Q: The target is a glycoside hydrolase from Cytophagales: MARTYTGTPYRSGGTSTSGIDCSGLLYAAFNTVGLQMPRISWQQSEIGYEVEVDKVRPGDLLFFVPDKGKAGYISHTGIVTEVRSRADIRFIHASSSRGVREDNLFTDYFKGRFVKAVRPF

The starting minibinder is: QLDIFYIEKKDGTKVLIVLEFDEKRGRYDLIVLKYDPKTGRRSVAAATGPKDDPKLIRIIKEALQ

The two are predicted to dock like this:
Amino acid sequence: MARTYTGTPYRSGGTSTSGIDCSGLLYAAFNTVGLQMPRISWQQSEIGYEVEVDKVRPGDLLFFVPDKGKAGYISHTGIVTEVRSRADIRFIHASSSRGVREDNLFTDYFKGRFVKAVRPF
Amino acid sequence: QLDIFYIEKKDGTKVLIVLEFDEKRGRYDLIVLKYDPKTGRRSVAAATGPKDDPKLIRIIKEALQ
Repeated sequence: MARTYTGTPYRSGGTSTSGIDCSGLLYAAFNTVGLQMPRISWQQSEIGYEVEVDKVRPGDLLFFVPDKGKAGYISHTGIVTEVRSRADIRFIHASSSRGVREDNLFTDYFKGRFVKAVRPF
Repeated sequence: QLDIFYIEKKDGTKVLIVLEFDEKRGRYDLIVLKYDPKTGRRSVAAATGPKDDPKLIRIIKEALQ
């Protein structure tokens, strides 16, 4: 499912290899369009700049940890689709167990795992 | 495991590929954000699937075209 949003541009780069055995999928996709596979994989928290939750807008990234209330590595990301109110911020994300969904940041599950919002562009 | 790739195409279009691997299920969760600086438009595509799912490859290819 795709949506169109507007926002502020941003550019940055880093160097890393792909995660567990995803190189074949990315390699096939990049070669099909005539691009070399990028050598850069950013840490998710280093993309763009952080924005306060009350300033988020469609197109911003939301980052989550796996365990409620605990520090940890960011394990999940979504993209804001709609700001309905101060307590209802909708985001799209992909879940292997549930498919592609729009969910509200302020449900207990996501609120408890939320780390930060980042504006990538 | 989460990997993020940023590509800037020659025409200035920006593409962000977020790829999450769910080790328990052996599946990838994909989000692709595309930004066209000429129009200011963003588009988002999302999907989940196994390692060699043609749907995931197609989404990435369409964003990079």

All structures and binding outcomes here are computed predictions, not measurements.

Does R42E in the binder strengthen or weaken the complex?

A: It is predicted to weaken it greatly. Binder Arg42, on strand 4, hydrogen-bonds to the backbone of target Phe121, despite lying near the like-charged target Arg57. Glutamate would remove that repulsion, yet this candidate has no reliable binding mode. The hydrogen bond may matter more.

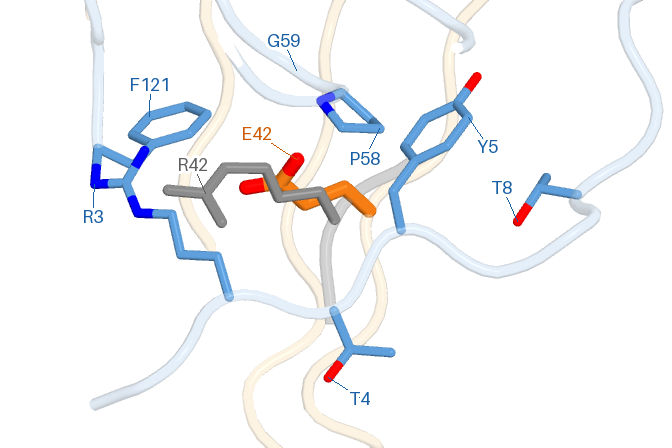
R42E, with the old side chain gray, the new one orange, and target residues including Pro58, Gly59 and Phe121 blue. Here and below, any dashes link polar atoms that lie close in one sampled model; the discussion ignores those that don't recur across predictions.

Q: Rate L30H as positive, negative, or null for affinity.

A: Negative, the prediction says. Binder Leu30, on strand 3, only grazes target Ala94, as does histidine, so the contacts don't explain the loss.

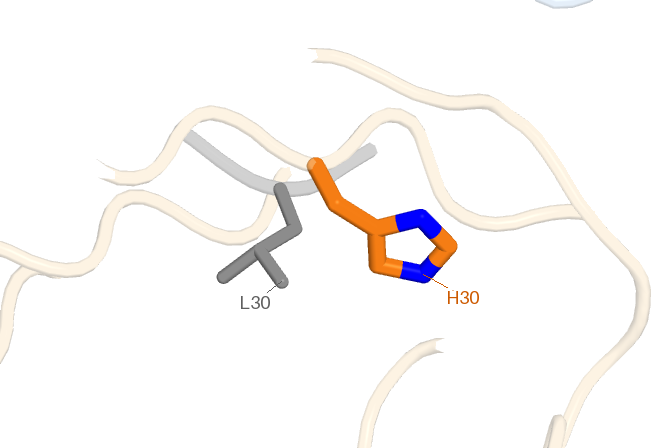
L30H, with no target residue near enough to draw.

Q: Would R42L hurt the binder's grip?

A: Yes, modelled binding is far weaker. Leucine's side chain cannot supply arginine's hydrogen bond to target Phe121, which may be why no convincing complex emerges.

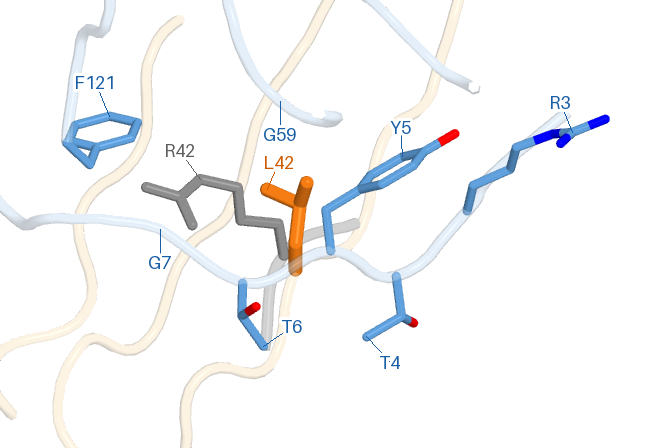
R42L overlaid on the parent's pose, near target Tyr5, Gly59 and Phe121.

Q: Explain briefly how V44A changes binding.

A: It erodes predicted binding. Binder Val44, on strand 4, rests against target Ile79. With alanine the docking is uncertain, perhaps because a lone methyl group covers too little of that hydrophobic surface.

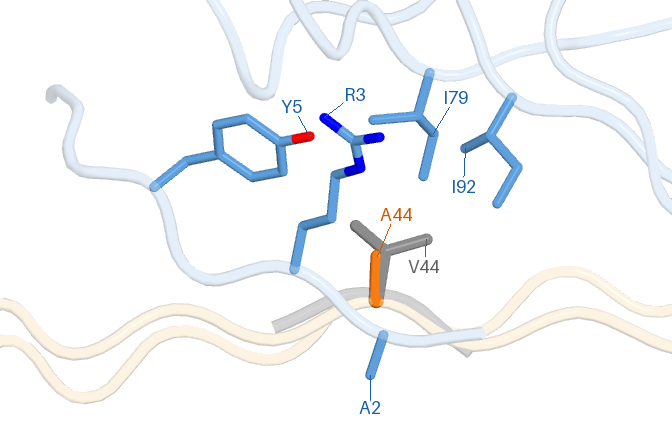
V44A overlaid on the parent's pose, near target Ile79 and Ile92.

Q: Does I7F strengthen or weaken the complex?

A: Neither, as modelled. Binder Ile7, on strand 1, has no consistent partner. Phenylalanine reaches target Phe30 and Pro38, and the binder shifts, adding contacts with target Leu26 and Val33. These bring no clear benefit, so the starting design remains the parent.

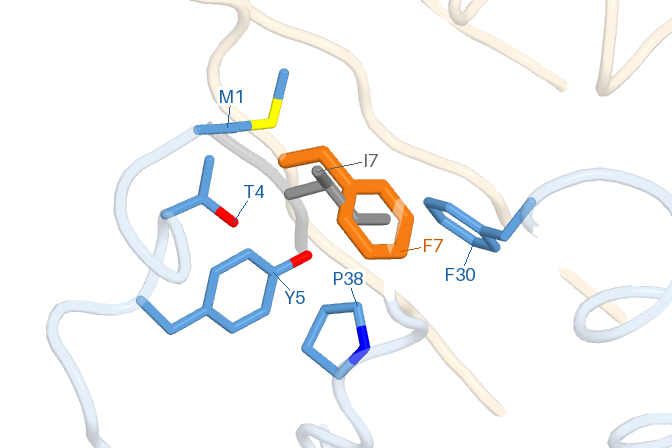
I7F beside target Phe30 and Pro38.

Q: Is R42T positive, negative, or null for affinity?

A: Strongly negative in the prediction. The binder has no dependable placement, and threonine is probably too short to reach the target Phe121 backbone as arginine does.

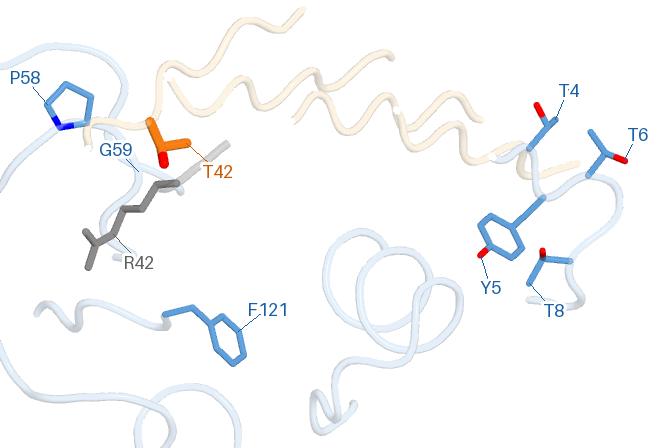
R42T near target Pro58, Gly59 and Phe121.

Q: Would A46V+K61R hurt the grip?

A: Yes, binding is expected to fall sharply. In the parent, Ala46 on strand 4 meets target Ile92 and Val100, while Lys61 on the helix meets target Ala29 and Thr32. The candidate has no trustworthy pose, and neither replacement can be blamed alone.

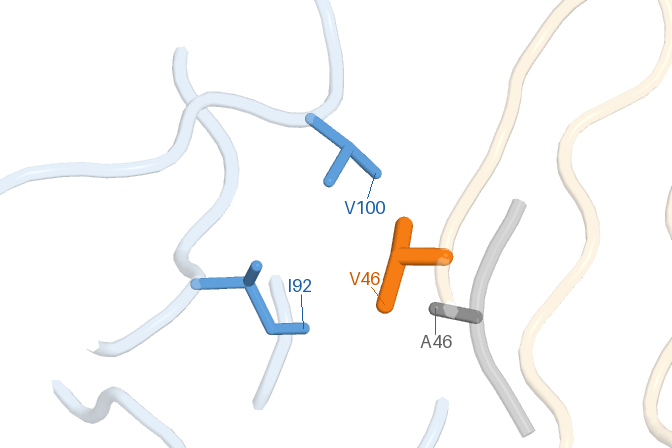
A46V beside target Ile92 and Val100.

Q: How does D29N change binding?

A: It boosts predicted binding, and this candidate becomes the parent. The pose shifts, but either side chain on binder strand 3 lies against target Ala94, Ser95 and Ser96 and hydrogen-bonds to the Ser96 backbone. The contacts leave the gain unexplained, though a neutral amide may be easier to bury than a carboxylate.

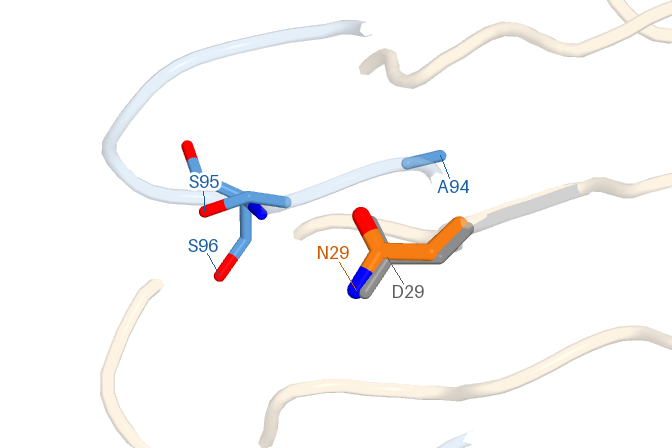
D29N beside target Ala94, Ser95 and Ser96.

Q: Does Y6K strengthen or weaken the complex?

A: It strengthens the modelled complex and is carried forward. Binder Tyr6, on strand 1, touches target Ile40, Ile47 and Phe121. Lysine keeps the latter two and hydrogen-bonds to the backbones of target Ile47 and Pro120, plausibly anchoring the strand through their carbonyls. The binder also shifts: its Phe5 reaches target Ile40, and its Tyr28 bonds to the target Cys22 backbone.

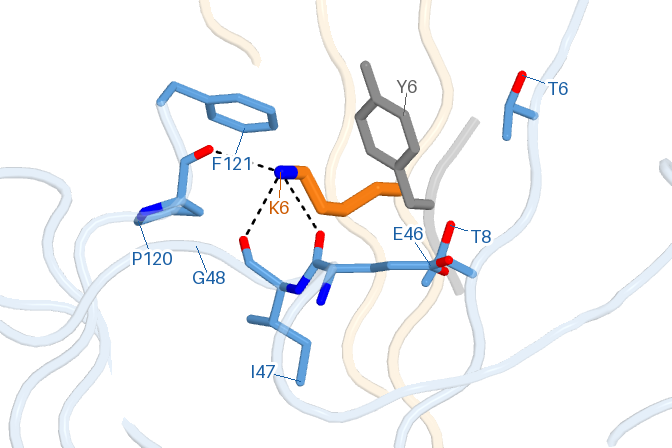
Y6K among target Ile47, Pro120 and Phe121.

Q: How would you rate I31Q for affinity?

A: Null, by prediction, so the parent stays. Binder Ile31, on strand 3, nestles against target Ile79 and His93. Glutamine keeps both and hydrogen-bonds to the target Thr77 backbone, while binder Arg42 gains a bond to the target Pro58 backbone. Losses may offset this: binder Tyr28 loses its bond to target Cys22, and binder Leu33 leaves target Ile79.

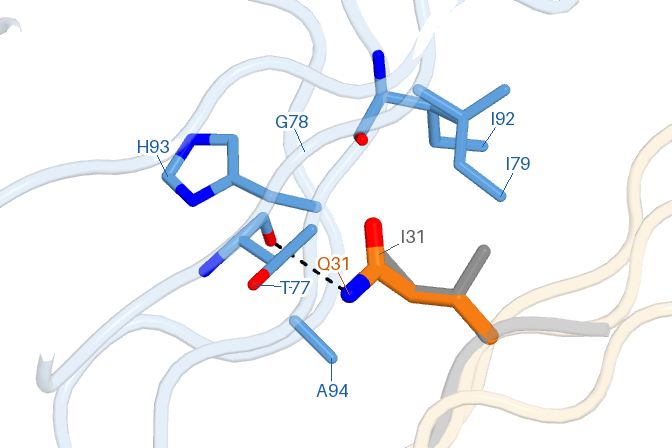
I31Q among target Thr77, Ile79 and His93.

Q: Would K6R+I7F hurt the grip?

A: No, computed binding holds steady, and the pair is not kept. Arginine reproduces lysine's hydrogen bonds to target Ile47 and Pro120. The parent's Ile7 now touches target Tyr5, whereas phenylalanine finds no lasting contact.

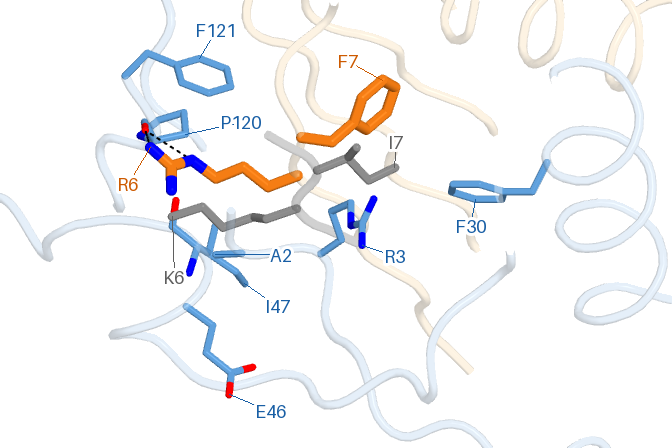
K6R+I7F with target Phe30, Ile47, Pro120 and Phe121.

Q: Explain how I7R+R42P changes binding.

A: It leaves predicted binding as is, and the parent stands. Binder position 7 trades target Tyr5 for a glancing contact with target Leu35. Proline at 42 makes no regular contact but removes the charge near target Arg57. This parent's Arg42 already lacks the bond to target Phe121, which may explain why it is replaceable here.

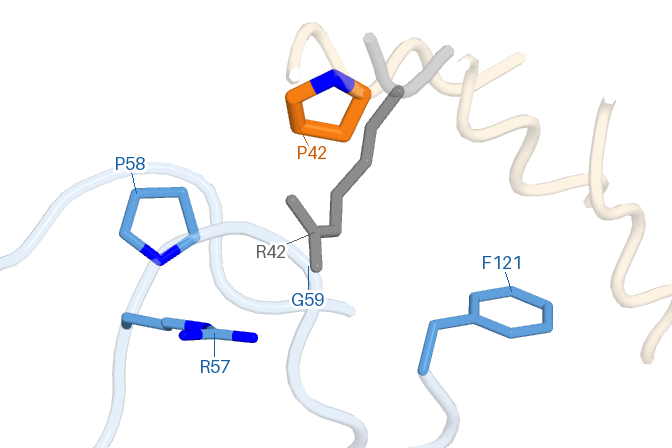
R42P near target Arg57, Pro58 and Phe121.

Q: Does L2M strengthen or weaken the complex?

A: It weakens it severely in the prediction. Binder Leu2, on strand 1, leans on target Tyr10, and with methionine no credible pose appears. Leucine's branched shape may fit better, but that contact hardly explains so large a loss.

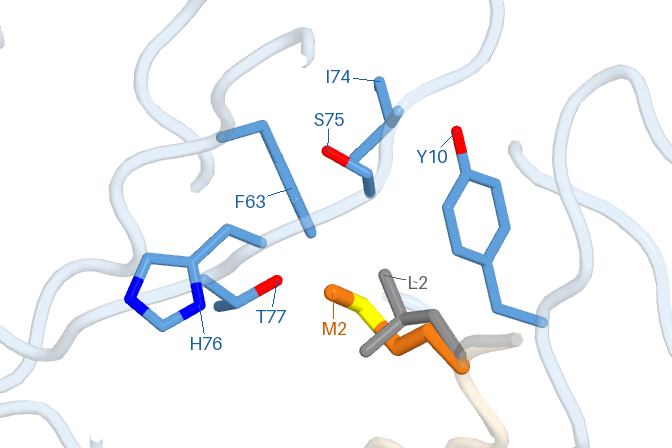
L2M overlaid on the parent's pose, near target Tyr10, Ile74 and His76.

Q: Rate Q1S+I4Y for affinity.

A: Positive, as computed, making this the new parent. Binder Gln1 only skims the target, and serine has no regular partner. Binder Ile4 touches target Tyr10, Ile47 and Phe63, with a backbone hydrogen bond to Tyr10. Tyrosine gives up Tyr10, keeps the others, and adds target Gln44 and a hydrogen bond to target Thr77.

A ring with a hydroxyl plausibly suits this partly polar patch, though neither replacement is tested alone. Elsewhere, binder Asp3 gains a bond to target Ser41, while binder Glu20 loses one to target Thr77.

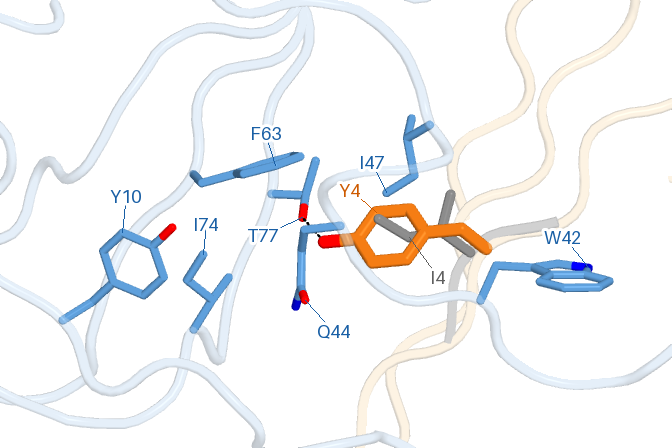
I4Y among target Gln44, Ile47, Phe63 and Thr77.

Q: Would L16A+R27M hurt the grip?

A: Yes, predicted binding drops steeply. Binder Leu16, on strand 2, fits against target Leu61, Pro120 and Phe121, and binder Arg27, on strand 3, against target Ser96. The candidate docks differently, with its Ala16 by target Ala29 and Thr32 and its Met27 unengaged. Lost hydrophobic bulk may contribute, but the two effects cannot be separated.

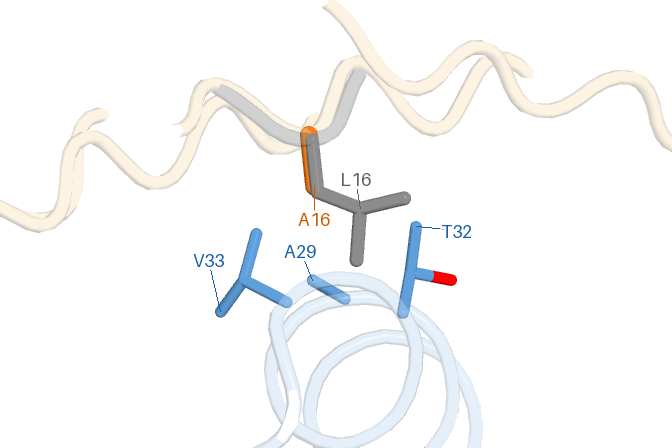
L16A, with the parent overlaid on the new pose, near target Ala29, Thr32 and Val33.

Q: What does L64M do to binding?

A: Modelled binding stays much the same, so leucine remains. Leu64, on the binder's helix, contacts target Phe30, Val33 and Leu35. Methionine loses Val33 but seems hydrophobic enough to serve, and binder Leu19 swaps target Leu26 for Cys22.

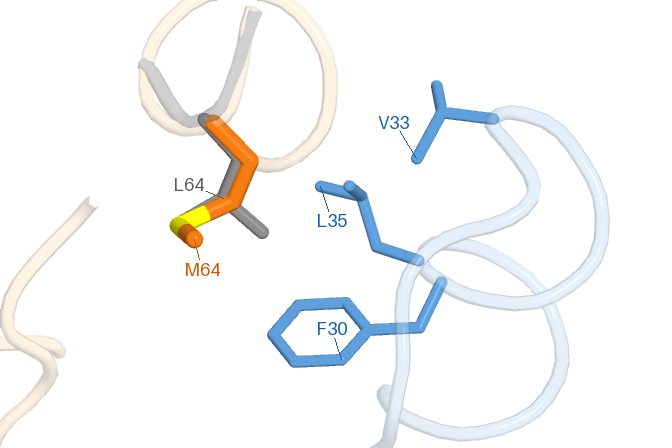
L64M beside target Phe30, Val33 and Leu35.

Q: Does D3H strengthen or weaken the complex?

A: Neither is predicted, and the parent is unchanged. Binder Asp3, on strand 1, hydrogen-bonds to target Ser41. Histidine preserves that bond and also touches target Ile20, suggesting that the negative charge is dispensable.

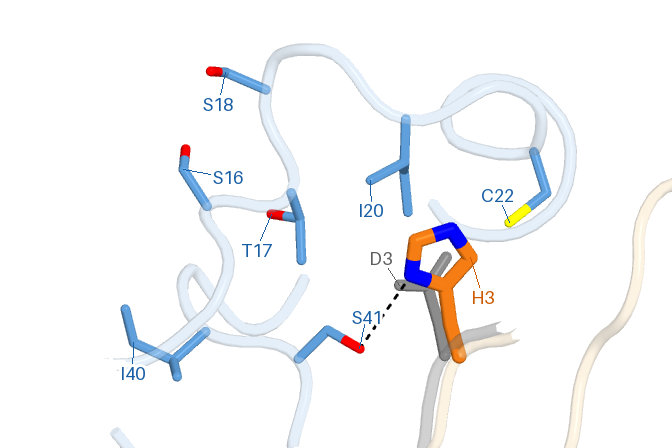
D3H near target Ile20 and Ser41.

Q: Is Y4M+A46V positive, negative, or null?

A: The expected effect is null, and neither replacement is kept. Methionine loses tyrosine's bond to target Thr77 but retains target Gln44, Ile47 and Phe63 and adds Trp42. Valine keeps target Ile92 and Val100 and adds His93 and Ala94, while binder Leu2 loses its contacts. Gains and losses may cancel, and valine evidently can fit at 46 in this setting.

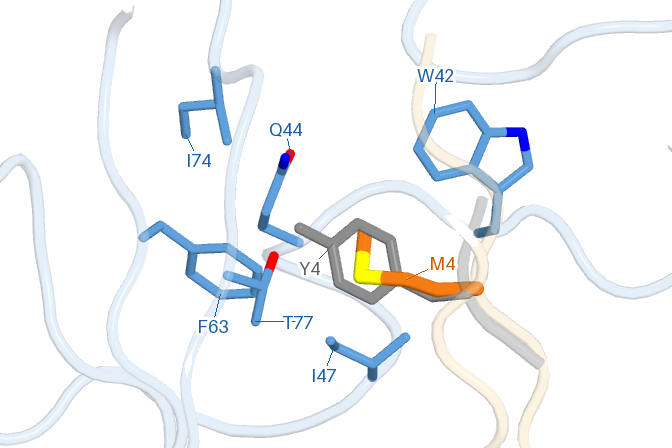
Y4M among target Trp42, Gln44, Ile47, Phe63 and Thr77.

Q: Which design comes out best overall?

A: The one carrying Q1S+I4Y+Y6K+D29N, predicted to bind far better than the start, with a confidently modelled interface: SLDYFKIEKKDGTKVLIVLEFDEKRGRYNLIVLKYDPKTGRRSVAAATGPKDDPKLIRIIKEALQ

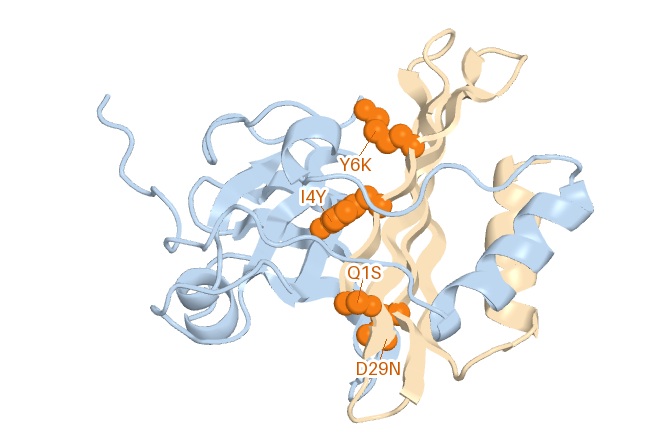
The final complex, with the target pale blue, the binder pale orange and side chains that differ from the start as orange spheres.

Q: What does this target want from a binder?

A: The predictions favor hydrophobic packing edged with hydrogen bonds. Binder Leu16 covers target Leu61, Pro120 and Phe121, binder Ile31 and Val44 cover target Ile79, and binder Leu64 covers target Phe30 and Leu35. For the polar contacts, they favor neutral asparagine at binder position 29 and lysine, or probably arginine, at 6, both bonding to target backbone. Position 3 accepts aspartate or histidine as a partner for target Ser41, and tyrosine at 4 does well alongside serine at 1.

They disfavor methionine at binder position 2, histidine at 30, alanine at 44, and the pairs L16A+R27M and A46V+K61R. They also favor keeping binder Arg42 while it bonds to target Phe121. Extra contacts alone often leave predicted binding unchanged.